Q: The target is a bacterial MIP18 family-like domain-containing protein.

Target sequence: MNELTVDAVRESLRPIQDPEIFISIVDLGLIRTIEVSPDGSKVKVTMTLTTPFCPEGPMIVEAVNETLRALPGVHEAEVDLQWNPPWDPRKEASDEVKAELGIWD

Starting nanobody, numbered sequentially along the chain, as is the target: QVQLVESGGGVVQPGRSLRLSCAASGFTSSNDFMGWYRQAPGKQRELVAYIDNDGSIIRYADSVKGRFTISRDNSKNTMYLQMNSLKPEDTAVYYCARVDISSSWELYWGQGTQVTVSS

A: All structures here are computed, and the effects on binding are predictions that no experiment has tested.

Q: Would you expect aspartate in place of the binder's Leu107 to loosen its hold on the target?

A: No, the predicted hold is about the same, and the starting design stays. Leu107, in CDR3, rests against the target's Phe53, whereas aspartate only grazes Phe53 and Pro55. A short, charged side chain seems a poor partner for these nonpolar rings, so the contacts don't explain why it costs so little.

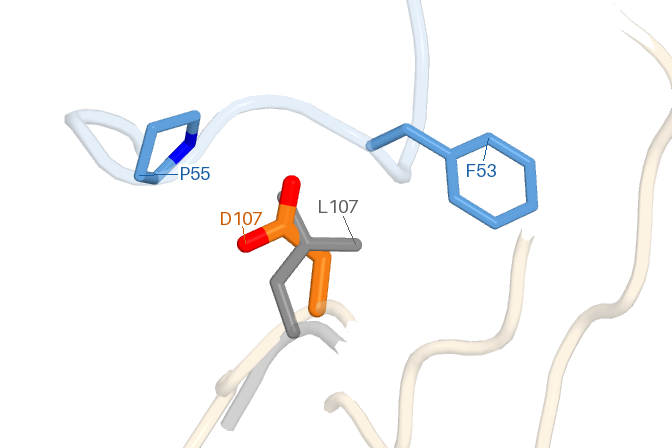
Aspartate (orange) in place of the binder's Leu107 (gray), with the target's Phe53 and Pro55 in blue. These views use one predicted model apiece and draw its polar contacts as dashes; the description keeps to bonds found in a majority of the models.

Q: How does binding shift, if at all, with leucine in place of the binder's Gly35?

A: Predicted binding shifts sharply downward. Gly35, in CDR1, lies just within reach of the target's Phe53. The mutant has no reliable modeled pose, so its contacts can't be described, but a plausible inference is that glycine, having no side chain, leaves room for the target's ring.

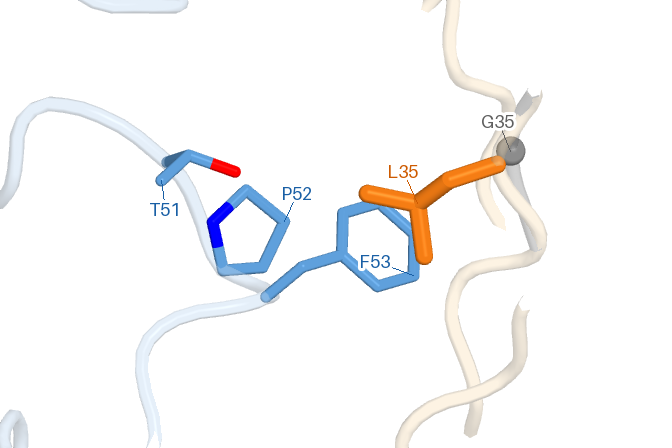
Leucine in place of Gly35, overlaid on the earlier design's pose, with the target's Thr51, Pro52 and Phe53.

Q: What is the net effect of methionine in place of the binder's Arg59?

A: A net gain in predicted binding, making this mutant the best design so far. Arg59, in CDR2, hydrogen-bonds to the backbone of the target's Thr50 and lies against its Pro86. Methionine gives up the hydrogen bond but keeps the proline contact, and the binder's framework residue Leu47 now meets the target's Phe53. An uncharged, flexible side chain may suit this largely nonpolar patch better, since burying a charge can cost more than a hydrogen bond repays.

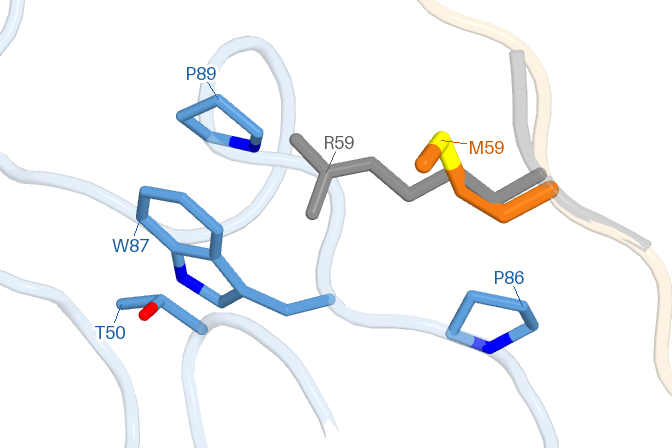
Methionine in place of Arg59, with the target's Thr50, Pro86, Trp87 and Pro89.

Q: With Met59 carried forward, would isoleucine in place of the binder's Phe33 help or hurt the interaction?

A: It is predicted to hurt. Phe33, in CDR1, sits against the target's Pro52, Phe53 and Trp83. Isoleucine reaches the same residues, so no lost partner accounts for the drop. A flat aromatic face probably fits among these rings better than a branched aliphatic chain.

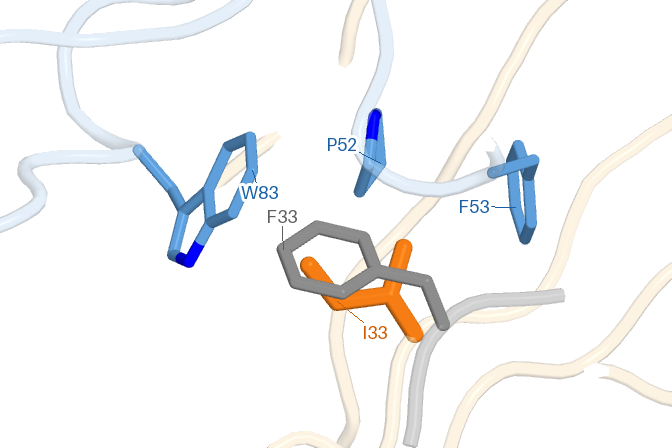
Isoleucine in place of Phe33, with the target's Pro52, Phe53 and Trp83.

Q: True or false: compared with the best design so far, valine in place of the binder's Leu107 changes binding very little.

A: False; predicted binding improves, and Val107 joins Met59 in the best design so far. In the Met59 design, leucine already touches the target's Phe53 and Pro55, and valine does likewise. Elsewhere, the binder's Asp62 now nestles against its salt-bridge partner, the target's Arg90. The smaller nonpolar side chain may let the binder seat itself better, though the local contacts don't establish that.

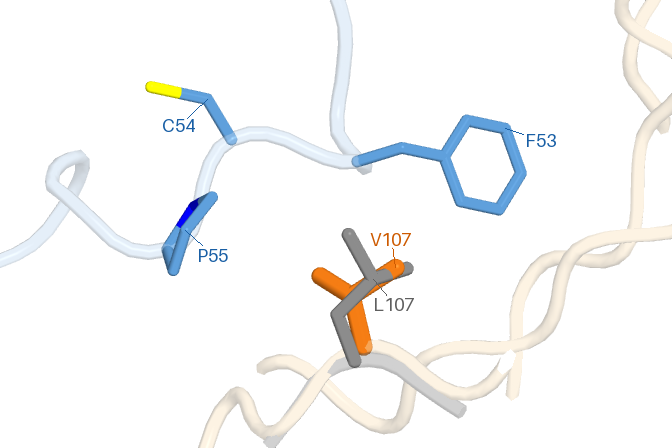
Valine in place of Leu107, with the target's Phe53, Cys54 and Pro55.

Q: Does isoleucine in place of the binder's Tyr50 make this a better or a worse binder?

A: A far worse binder, by prediction. Tyr50, in CDR2, presses against the target's Pro52 and Phe53. Isoleucine keeps those partners, but the binder's Val107 loses touch with the target's Pro55. Tyrosine's broad ring may support this target loop in a way that isoleucine cannot.

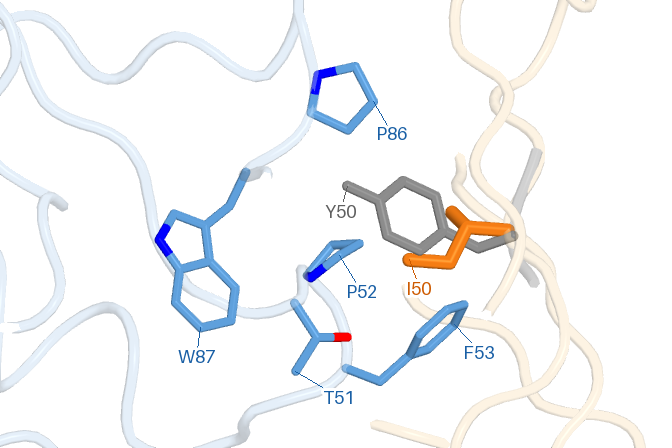
Isoleucine in place of Tyr50, with the target's Thr51, Pro52, Phe53, Pro86 and Trp87.

Q: Would you expect tryptophan in place of the binder's Arg98 to loosen the hold?

A: No, the modeled hold is essentially unchanged, so arginine stays. Either residue at this CDR3 position only brushes the target's Phe53. The side chain probably points away from the interface, where a large ring has little to add.

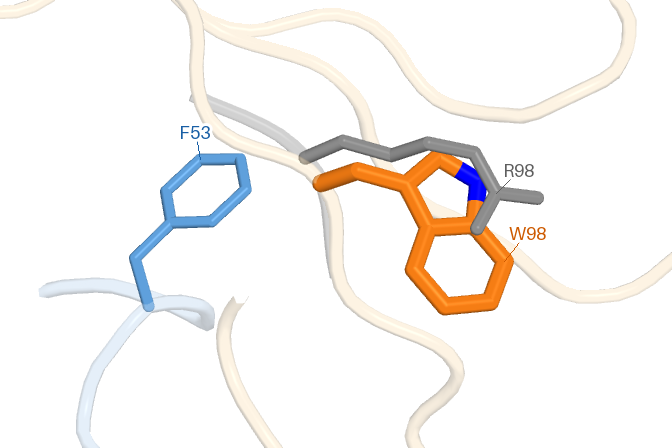
Tryptophan in place of Arg98, with the target's Phe53.

Q: How does binding shift, if at all, with proline in place of the binder's Trp105?

A: It is predicted to shift downward. Trp105, in CDR3, lies among the target's Leu49, Gly57, Pro58, Leu81 and Trp83, and hydrogen-bonds to the backbone of its Pro52 and Cys54. Proline retains only the Pro58 contact. The binder's Ile101 also parts from the target's Trp83, and Val107 from the target's Pro55. Proline is likely too small to cover this patch, and it cannot donate a hydrogen bond.

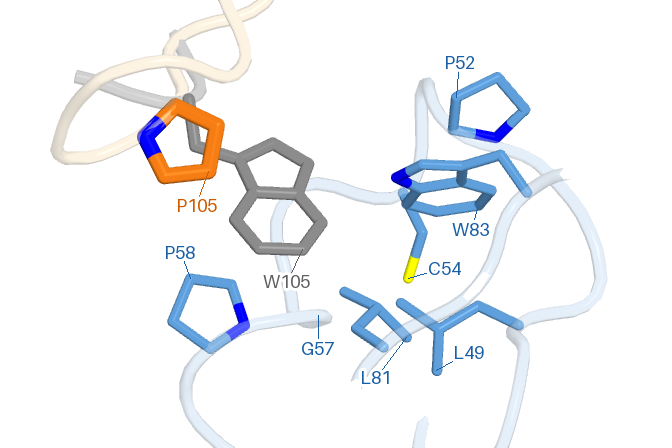
Proline in place of Trp105, with the target's Leu49, Pro52, Cys54, Gly57, Pro58, Leu81 and Trp83.

Q: What is the net effect when the best design so far takes valine in place of its Phe33?

A: A large net loss in computed binding. Valine still meets the target's Pro52 and Phe53 but no longer reaches its Trp83. Isoleucine keeps that contact and suffers less, which suggests that reach matters here as well as aromatic shape.

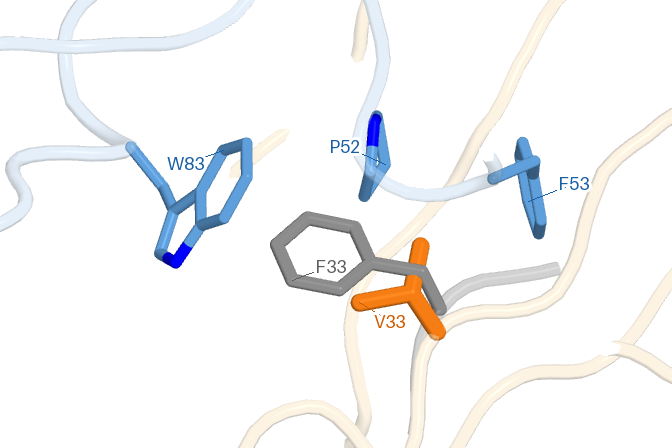
Valine in place of Phe33, with the target's Pro52, Phe53 and Trp83.

Q: Would leucine in place of the binder's Val99 help or hurt?

A: It is predicted to hurt badly. Like valine, leucine at this CDR3 position touches the target's Pro52 and Phe53. Farther along the loop, however, Ile101 loses the target's Trp83, and Trp105 loses its hydrogen bonds to the target's backbone at Pro52 and Cys54. The extra bulk seems to push CDR3 out of position.

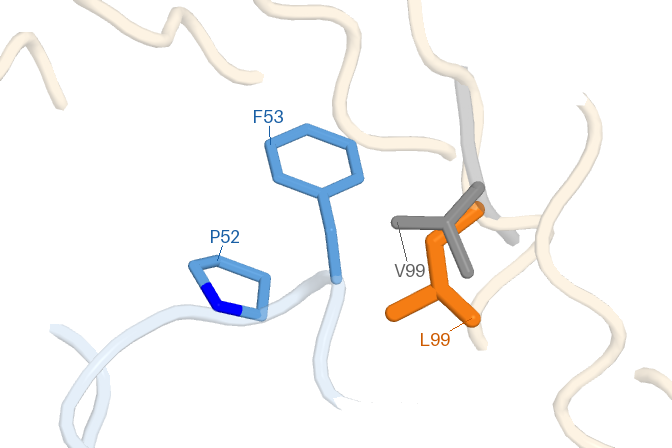
Leucine in place of Val99, with the target's Pro52 and Phe53.

Q: True or false: glutamine in place of the binder's Gly35 changes binding very little.

A: False; predicted binding deteriorates greatly. Glycine lightly touches the target's Phe53, while the glutamine mutant cannot be placed on the target with confidence. Since polar glutamine and nonpolar leucine fare alike, lack of space is the likelier cause.

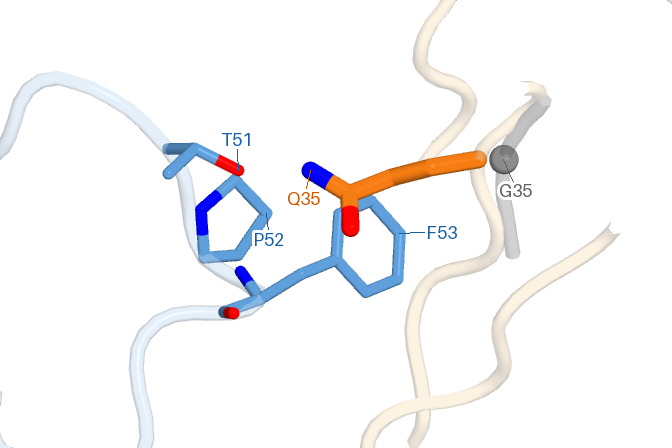
Glutamine in place of Gly35, overlaid on the earlier design's pose, with the target's Thr51, Pro52 and Phe53.

Q: Does valine in place of the binder's Trp105 give a better or a worse binder?

A: A much worse one, as modeled. Valine touches the target's Pro55 and Pro58, but gives up its Leu49, Gly57, Leu81 and Trp83, along with the backbone hydrogen bonds. The binder's Val107 also slips off Pro55. Taken with the proline mutant, this suggests that a small nonpolar residue cannot supply tryptophan's combination of surface and hydrogen bonding.

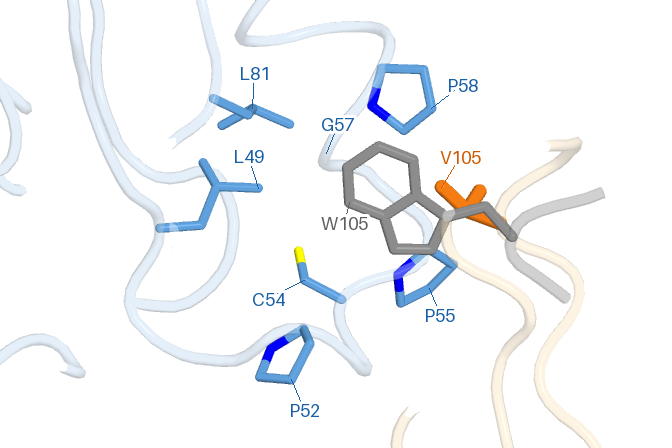
Valine in place of Trp105, with the target's Leu49, Pro52, Cys54, Pro55, Gly57, Pro58 and Leu81.

Q: Would you expect tyrosine in place of the binder's Val99 to loosen the hold?

A: Yes, the predicted hold loosens a great deal. Tyrosine keeps valine's contacts with the target's Pro52 and Phe53, but as with leucine, the binder's Ile101 leaves the target's Trp83 and Trp105 loses its hydrogen bonds to the target's backbone. Rings suit this target loop at binder positions 33 and 50, but there appears to be no room for one here.

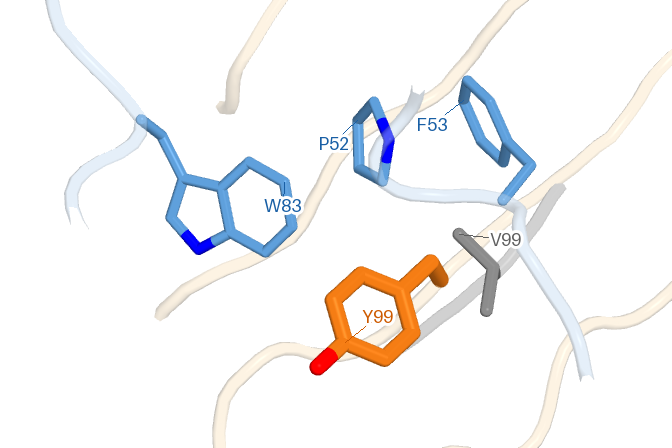
Tyrosine in place of Val99, with the target's Pro52, Phe53 and Trp83.

Q: How does binding shift, if at all, with methionine in place of the binder's Val99?

A: Computed binding shifts downward, though less than with leucine or tyrosine. Methionine also lies against the target's Pro52 and Phe53, and the binder's Ile101 again loses the target's Trp83, but Trp105 keeps its hydrogen bonds. An unbranched, flexible chain may relieve part of the crowding.

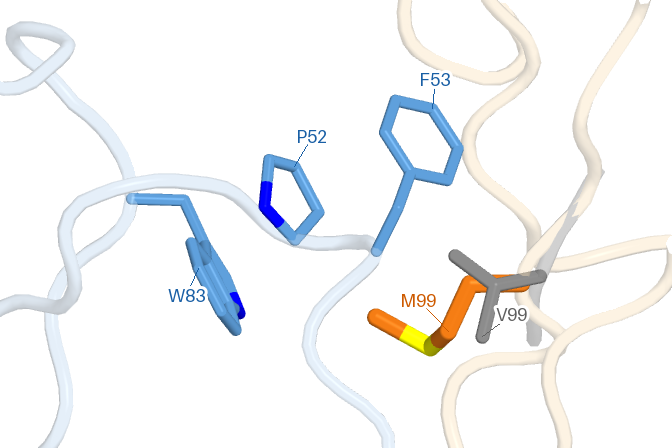
Methionine in place of Val99, with the target's Pro52, Phe53 and Trp83.

Q: What is the net effect of leucine in place of the binder's Arg98?

A: Essentially no net effect is predicted, and the replacement is not kept. Leucine, like arginine and tryptophan, only skims the target's Phe53, so neither charge nor size seems to matter much here.

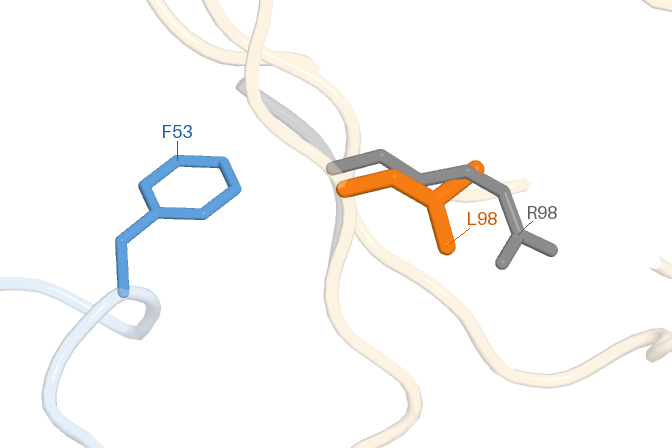
Leucine in place of Arg98, with the target's Phe53.

Q: Would histidine in place of the binder's Ile57 help or hurt?

A: It is expected to hurt severely. Ile57, in CDR2, lies across the target's Trp83, Asn84 and Pro86. Histidine stays with Trp83 and Asn84 but loses Pro86. Its flat, more polar ring probably matches this surface less well than isoleucine's branched hydrocarbon.

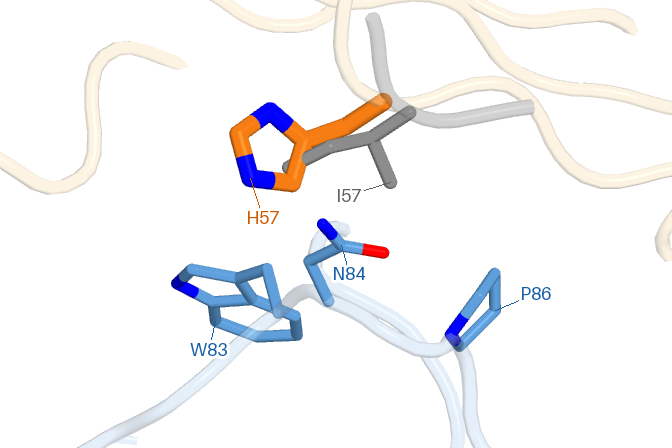
Histidine in place of Ile57, with the target's Trp83, Asn84 and Pro86.

Q: Which design is best overall?

A: The one with methionine in place of Arg59 and valine in place of Leu107. It is predicted to bind far better than the starting nanobody, and its interface is modeled with confidence.

Final sequence: QVQLVESGGGVVQPGRSLRLSCAASGFTSSNDFMGWYRQAPGKQRELVAYIDNDGSIIMYADSVKGRFTISRDNSKNTMYLQMNSLKPEDTAVYYCARVDISSSWEVYWGQGTQVTVSS

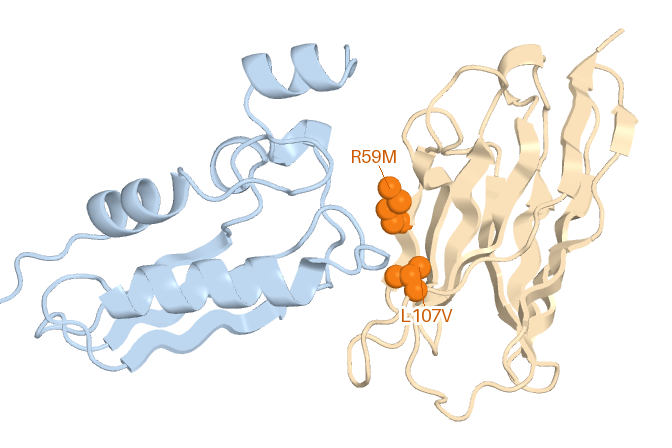
The final complex, with the target pale blue, the binder pale orange, and the binder's Met59 and Val107 side chains as orange spheres.

Q: What does this target want from a binder?

A: The predictions favor a close, mostly nonpolar fit around the target's Pro52 and Phe53, extending to its Trp83 and Pro86. On the binder, that means aromatic rings at 33 and 50, and tryptophan at 105 for broad contact and hydrogen bonds to the target's backbone. They also favor isoleucine at 57, uncharged methionine at 59, compact valines at 99 and 107, and glycine at 35. The binder's Tyr37, Leu47, Asp62, Ala97 and Ile101 make modeled contacts too, though no mutant tests them, while position 98 tolerates quite different side chains without gain.

The predictions argue against adding bulk at 35 or 99, trading the rings at 33, 50 or 105 for smaller aliphatic residues, and putting a polar ring at 57.